# Editing a nanobody against a Sen15 domain protein

Our target is a tRNA-splicing endonuclease subunit Sen15 domain-containing protein from Xylariomycetidae.

Target sequence: MEKQTHTHDLVAAVYENLENQQDWTSLKKHVFAPESNKPFPRPLISGLPPRRIYIHPDDQIEMIKNNTMNAAAQTPEVEWVLSTSLNETISLEFLSAIFDTMDRPSGLPSGRSKRLLLAVRHDDSTVVYYFVHDGIVKPRQN

Starting nanobody, numbered sequentially along its chain: QVQLQESGGGLVQAGGSLRLSCAASGNTFKDYPMGWYRQAPGKEREFVAAIGKRGGTNYADSVKGRFTISRDNAKNTVYLQMNSLKPEDTAVYYCASDGEEYWGQGTQVTVSS

In silico complex, binder last:
């Protein structure tokens, strides 16, 4: 089907960007969640960035106190990527379904939300990455 | 080269049974979850069943208790046993894999009343 072919091409393009432009390793495509076998609404990609790209604010405070920020930067974590196109509209319901399907990472404290990278492919084939956390984002007031 | 090939579809009366097969090429079949989706005319593709590399299963509510997914890693094949078929099960059934995000033309299942 054309809709499935478009999503397949989009995931493949993001995979190639992660591998060839962002130097990620251990890349895997996931139609199903690894532990629960629940289907994702759209295939996700997991992998290891070349350096750590996310540190929770509470952990950052502790690493500054203990002078361990450099060591943390050398120890990447597996990150998860949702592939999207600039030309599409992604609903909160769709994002919620993605997060609900994702297995909870081992060791994630109960008070912390799941996260993923939102990959947005532009018309010129540039891919821009944004962190998204499971939860409600309130608009800023002017 | 086709990586996933579905077969076993056909015309069956309501209450009947069919067994779908999905043959996968490549040496990494056993390392990936496998599953089935279906798409009826004018509807979006929907999840049917999945089986993990260690054999854990997950089913859509609409087929739970009637359909059984299984895998034979020696034959690189996943199966969908469909029992107590209903007219609303009529659709093209597609196989999917984590390691191979390709699916072929699908296999048509038609359930007559």

Every structure and outcome we discuss comes from computational prediction, and none is measured.

## Round 1: G56S

Let's begin in the nanobody's CDR2, where G56 makes a backbone hydrogen bond to target N37. With G56S, predicted affinity is essentially unchanged.

Serine keeps that bond and adds another to N37. Elsewhere, nanobody A96 comes to rest against target F32, while nanobody N58 loses touch with target K38. The gains and the loss may simply cancel, and we keep the starting design.

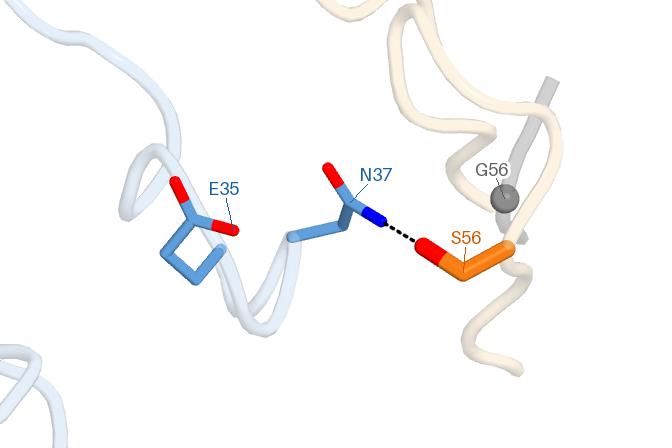
G56S near target E35 and N37, with the old side chain in gray, the new one in orange and the target's residues in blue. The close-ups each come from a single predicted structure, whose polar contacts are dashed; only those that persist from model to model count as bonds in the text.

## Round 2: A50D

Also in CDR2, A50 lies against the aromatic ring of target F32. The A50D variant is predicted to bind far worse.

It has no reliable modelled pose, so we have to infer the reason. Aspartate probably puts a charge against a nonpolar surface, in a space better sized for a methyl group. We keep alanine.

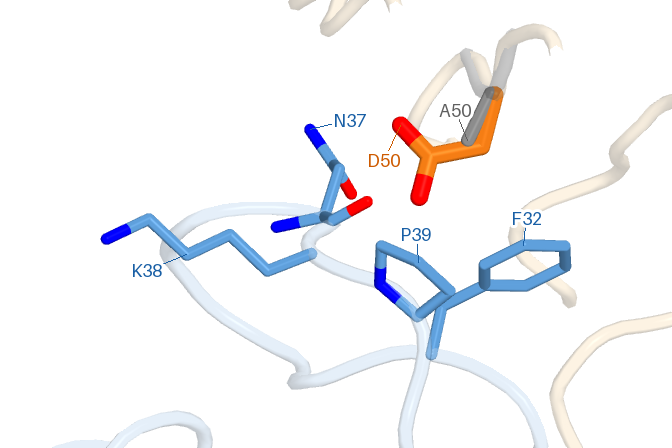
A50D laid onto the earlier design's pose, with target F32, N37, K38 and P39.

## Round 3: G35K

Next comes G35K, in CDR1, where the glycine only grazes target F32. Predicted affinity decreases sharply.

No convincing complex emerges. Glycine may matter here for the room it leaves beside the ring, which a long, charged lysine would fill. G35 stays.

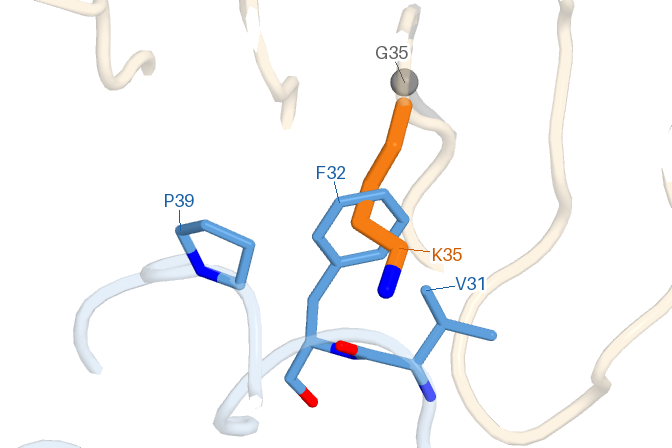
G35K superimposed on the earlier design's pose, near target V31, F32 and P39.

## Round 4: D98H

Now to CDR3. D98 sits against target H30 and V31 and hydrogen-bonds to the backbone of V31 and F32. D98H is expected to hurt badly.

We get no dependable placement. A carboxylate is well suited to accepting hydrogen bonds from backbone NH groups, and a bulkier histidine ring probably cannot reproduce that arrangement. We stay with aspartate.

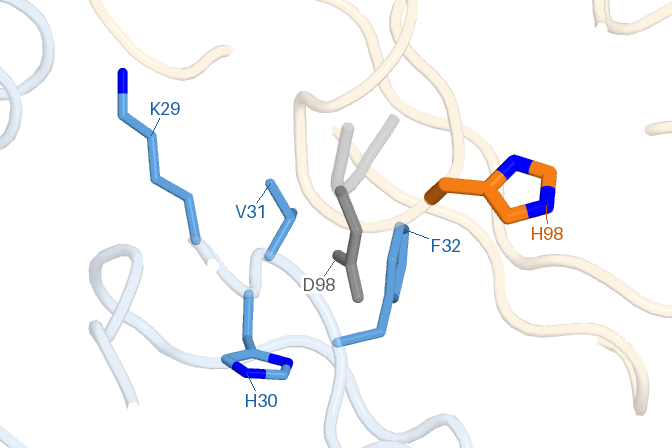
D98H beside target K29, H30, V31 and F32.

## Round 5: A50W

Back at A50, which contacts target F32, the edit is A50W. It is expected to reduce affinity greatly.

You might picture two aromatic rings stacking, but the prediction settles on no clear pose. Since both aspartate and tryptophan fare poorly, limited space is a plausible common cause, and we discard the edit.

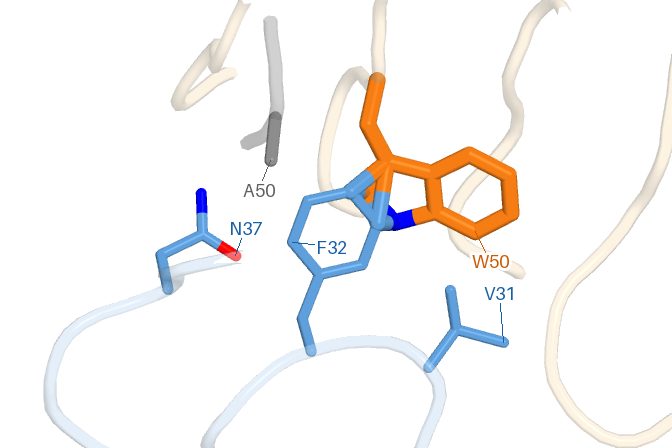
A50W with target V31, F32 and N37.

## Round 6: G52V

G52, in CDR2, makes only glancing contact with target N37. With G52V, the nanobody is predicted to bind much worse.

Its position on the target becomes uncertain. A branched valine could crowd N37 or disfavor a backbone shape that glycine adopts easily. We keep glycine.

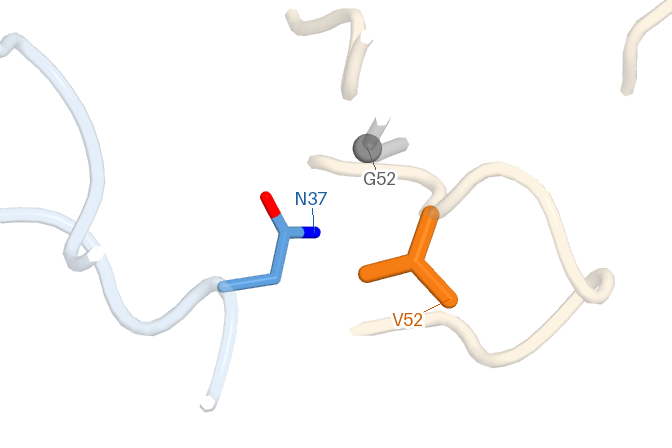
G52V next to target N37.

## Round 7: G56F

We return to G56 and its backbone hydrogen bond to target N37, this time with G56F. Predicted affinity decreases.

There is no trustworthy pose to inspect. Given that serine is tolerated, this site seems to accept a small polar group more readily than a large hydrophobic ring. G56 remains.

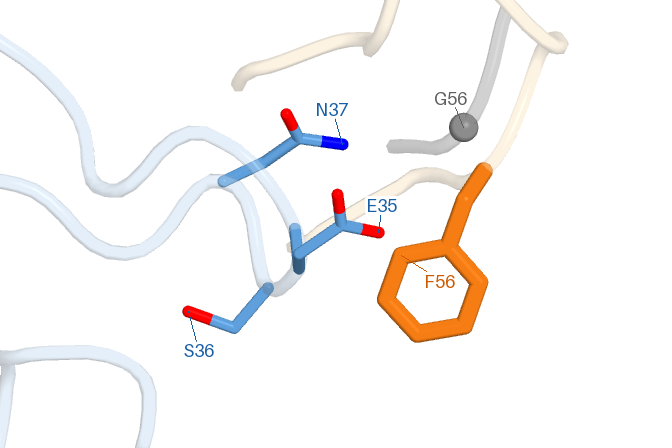
G56F alongside target E35, S36 and N37.

## Round 8: G35S+I51V

Here we have two edits together, G35S+I51V. G35 in CDR1 brushes target F32, and I51 in CDR2 brushes target N37. The pair is expected to hurt considerably.

The complex is too uncertain to show contacts. Perhaps even serine is too large at position 35, but the shorter side chain at 51 could also disturb the nanobody's own packing. We cannot separate the two, and neither goes forward.

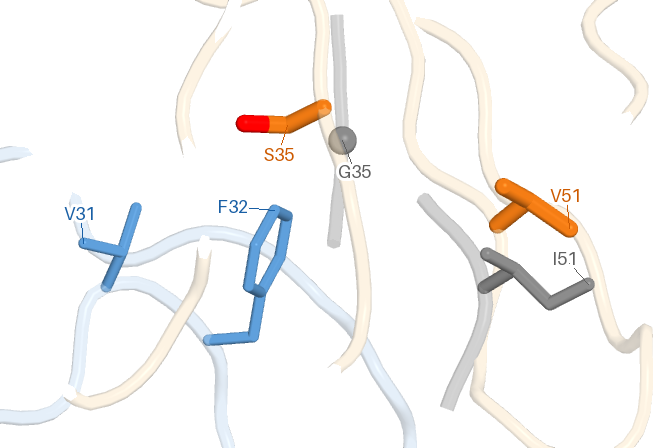
G35S+I51V, with target V31 and F32 drawn.

## Round 9: D98E

D98E lengthens the CDR3 side chain that hydrogen-bonds to the backbone of target V31 and F32. This variant is predicted to bind far worse.

It yields no well-defined pose, although the charge is the same. That suggests reach matters: one extra methylene may carry the carboxylate past its partners. We retain D98.

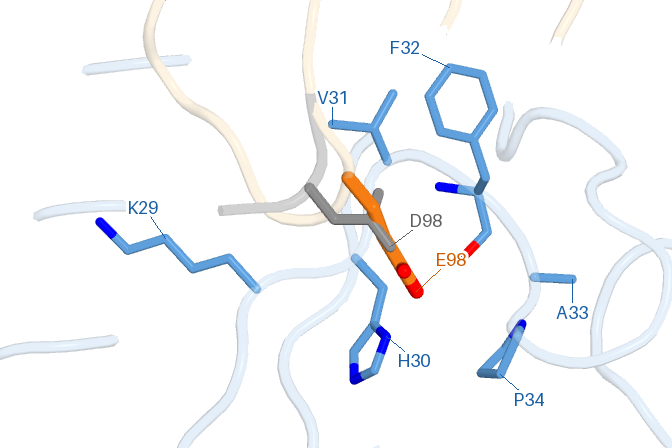
D98E laid onto the earlier design's pose, beside target K29 through P34.

## Round 10: E101K

Further along CDR3, E101 scarcely touches target H8. E101K reverses its charge, and predicted affinity decreases steeply.

We have no reliable complex, but target K29 is nearby in the earlier pose, so repulsion between the lysines is a reasonable guess. The starting design is still the best design so far.

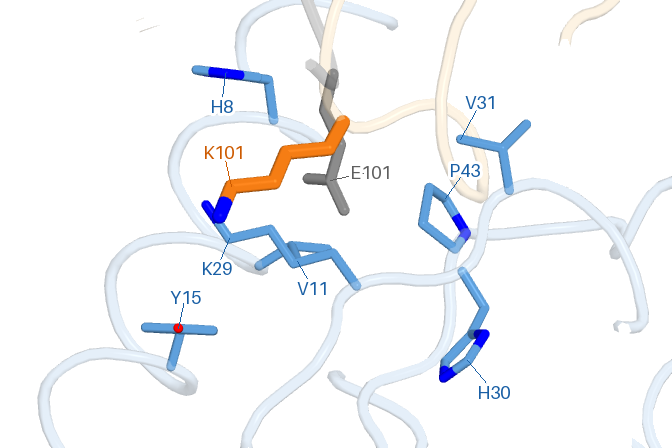
E101K superimposed on the earlier design's pose, among target residues including H8, K29 and H30.

## Round 11: E101D

At the same position, with its faint contact to target H8, we try E101D. The edit is expected to enhance affinity.

D101 forms a salt bridge with target K29, nestles against H8 and makes a backbone hydrogen bond to it. Its neighbors join in: nanobody E100 gains a backbone hydrogen bond to target K29, and nanobody Y102 meets target H8. The shorter acid apparently lets this stretch of CDR3 sit closer. This becomes the best design so far.

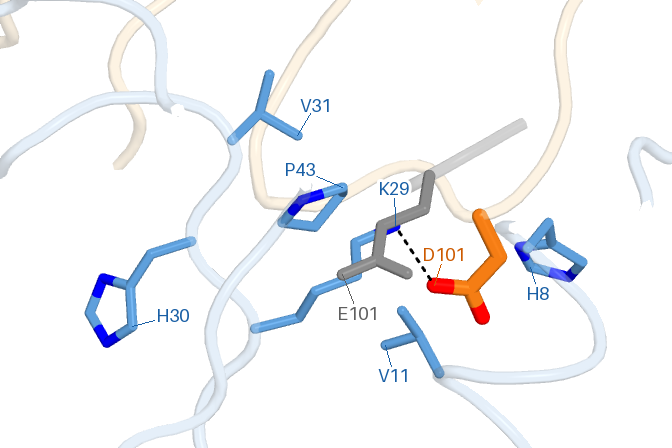
E101D among target residues including H8, V11, K29 and V31.

## Round 12: E100L

With D101 in place, we turn to E100 and its backbone hydrogen bond to target K29. E100L is expected to reduce affinity.

Leucine finds no consistent contact with the target. It has the same backbone groups as glutamate, so the contacts alone don't explain the result, though this spot may prefer a polar side chain. We set the edit aside.

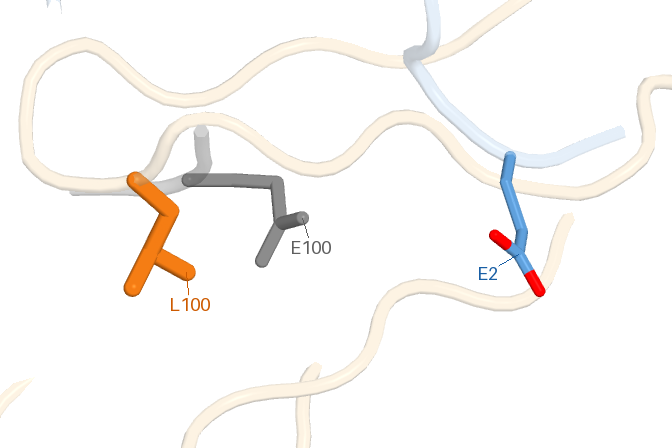
E100L near target E2.

## Round 13: K53V+E100T

Now consider K53V+E100T. K53, in CDR2, has no lasting target contact, while E100 has its backbone hydrogen bond to target K29. Together, the edits are predicted to make the nanobody bind better.

T100 makes backbone hydrogen bonds to both target Q4 and K29, and V53 stays clear of the target. It is tempting to credit threonine, but this comparison cannot tell us which edit matters. Both go into the best design so far.

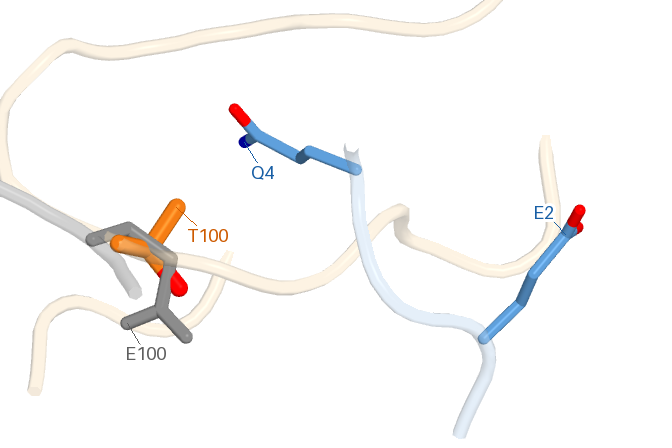
The E100T edit near target E2 and Q4.

## Round 14: D98I

D98I puts a hydrophobic side chain where aspartate contacts target H30 and V31 and bonds to the backbone of V31 and F32. Predicted affinity decreases dramatically.

No credible pose is found, and isoleucine's side chain cannot form hydrogen bonds. Taken with histidine and glutamate, this suggests the site needs both aspartate's chemistry and its length. D98 stays.

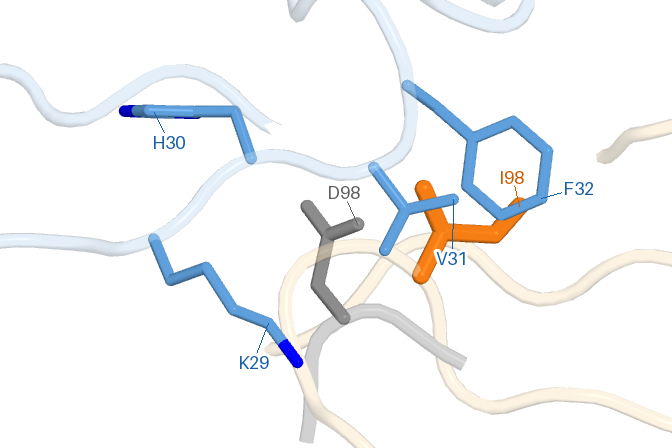
D98I laid onto the earlier design's pose, with target K29, H30, V31 and F32.

## Round 15: T100E

T100E restores glutamate while keeping V53, replacing the threonine whose backbone bonds to target Q4 and K29. The variant is predicted to bind about as well as the best design so far.

E100 now only skims target K29, so those hydrogen bonds seem dispensable. This points toward K53V as a source of the gain in round 13, although no direct contact explains it. We continue with T100.

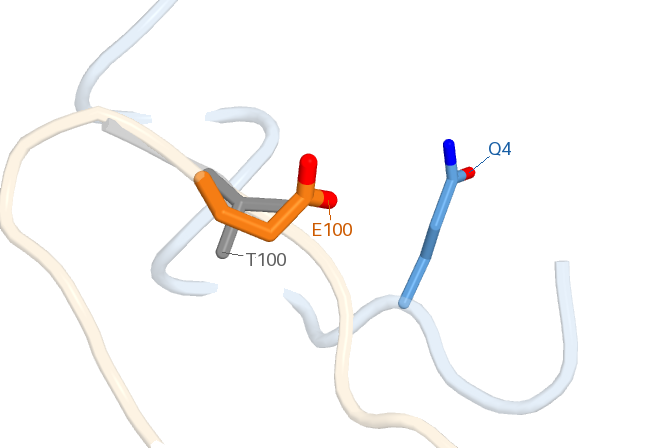
T100E near target Q4.

## Round 16: R54K

In CDR2, R54 forms a salt bridge with target E35. R54K is expected neither to help nor to hurt appreciably.

Lysine keeps the positive charge but holds no persistent target contact. The salt bridge may contribute little, as is common for ion pairs exposed to water. With nothing gained, we keep arginine.

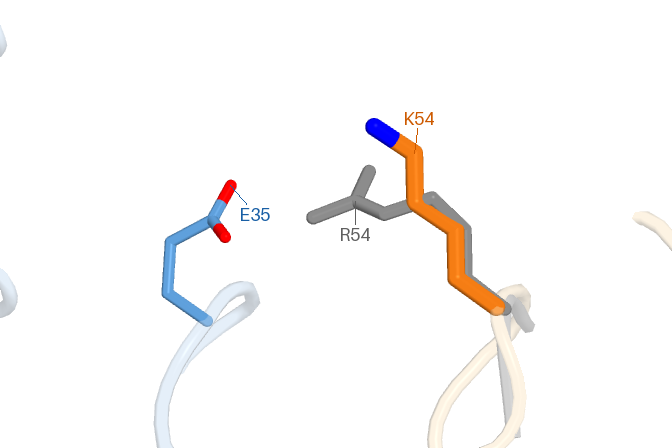
R54K with target E35.

## Round 17: P33S

In CDR1, P33 leans against target F32. We make P33S, and predicted affinity increases.

Serine still touches F32. Elsewhere, nanobody W103 shifts from target Q4 to K3, and nanobody D98 no longer presses against target V31, though it still bonds to that backbone. These shifts offer no clear explanation; removing proline's rigid ring may let CDR1 settle more comfortably. We carry S33 forward.

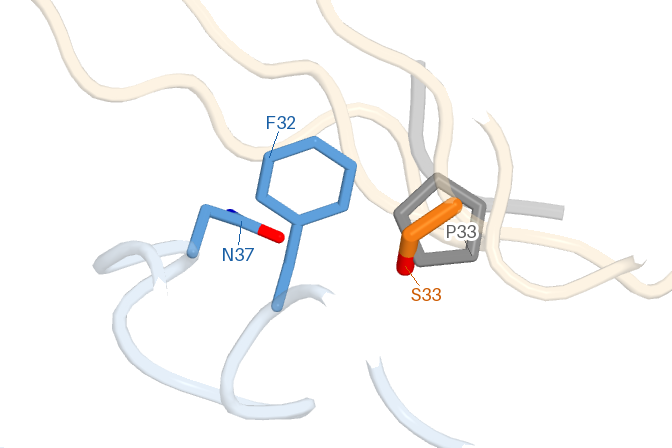
P33S beside target F32 and N37.

## What this target wants from a binder

The best design overall carries P33S+K53V+E100T+E101D. It is predicted to bind far better than the starting nanobody, with moderate confidence in the modelled interface.

Final sequence: QVQLQESGGGLVQAGGSLRLSCAASGNTFKDYSMGWYRQAPGKEREFVAAIGVRGGTNYADSVKGRFTISRDNAKNTVYLQMNSLKPEDTAVYYCASDGTDYWGQGTQVTVSS

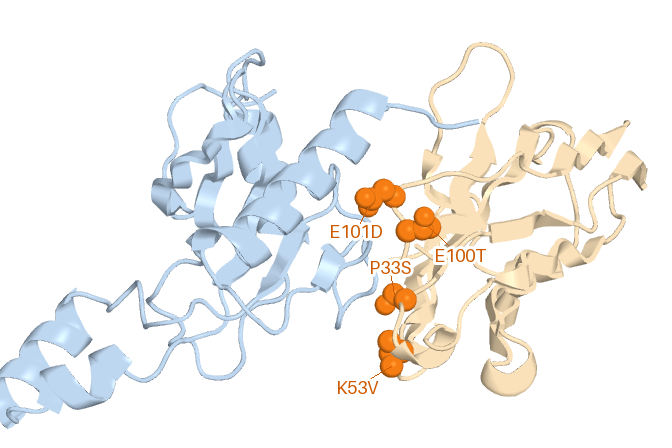
The whole final complex, with the target in pale blue, the nanobody in pale orange and the side chains that differ from the start as orange spheres.

So what do the predictions favor? First, a snug seat for target F32, lined by nanobody S33, Y37, F47, A50 and A96. They favor small residues around that ring: serine over proline at 33, glycine at 35 and alanine at 50.

Second, they favor a compact CDR2 against target N37, where nanobody G52, G56 and N58 form hydrogen bonds. Glycine suits position 52, and either glycine or serine suits 56. Valine at 53 appears useful without touching the target, while 54 accepts arginine or lysine.

Third, they favor two short acids in CDR3: D98 for the backbone of target V31 and F32, and D101 for target K29 and H8. Glutamate is a poorer choice at both. Between them, position 100 accepts threonine or glutamate.

The things to avoid, by these predictions, are added bulk or charge beside target F32, larger hydrophobic groups at nanobody positions 52 and 56, leucine at 100, a positive charge at 101, and replacing D98.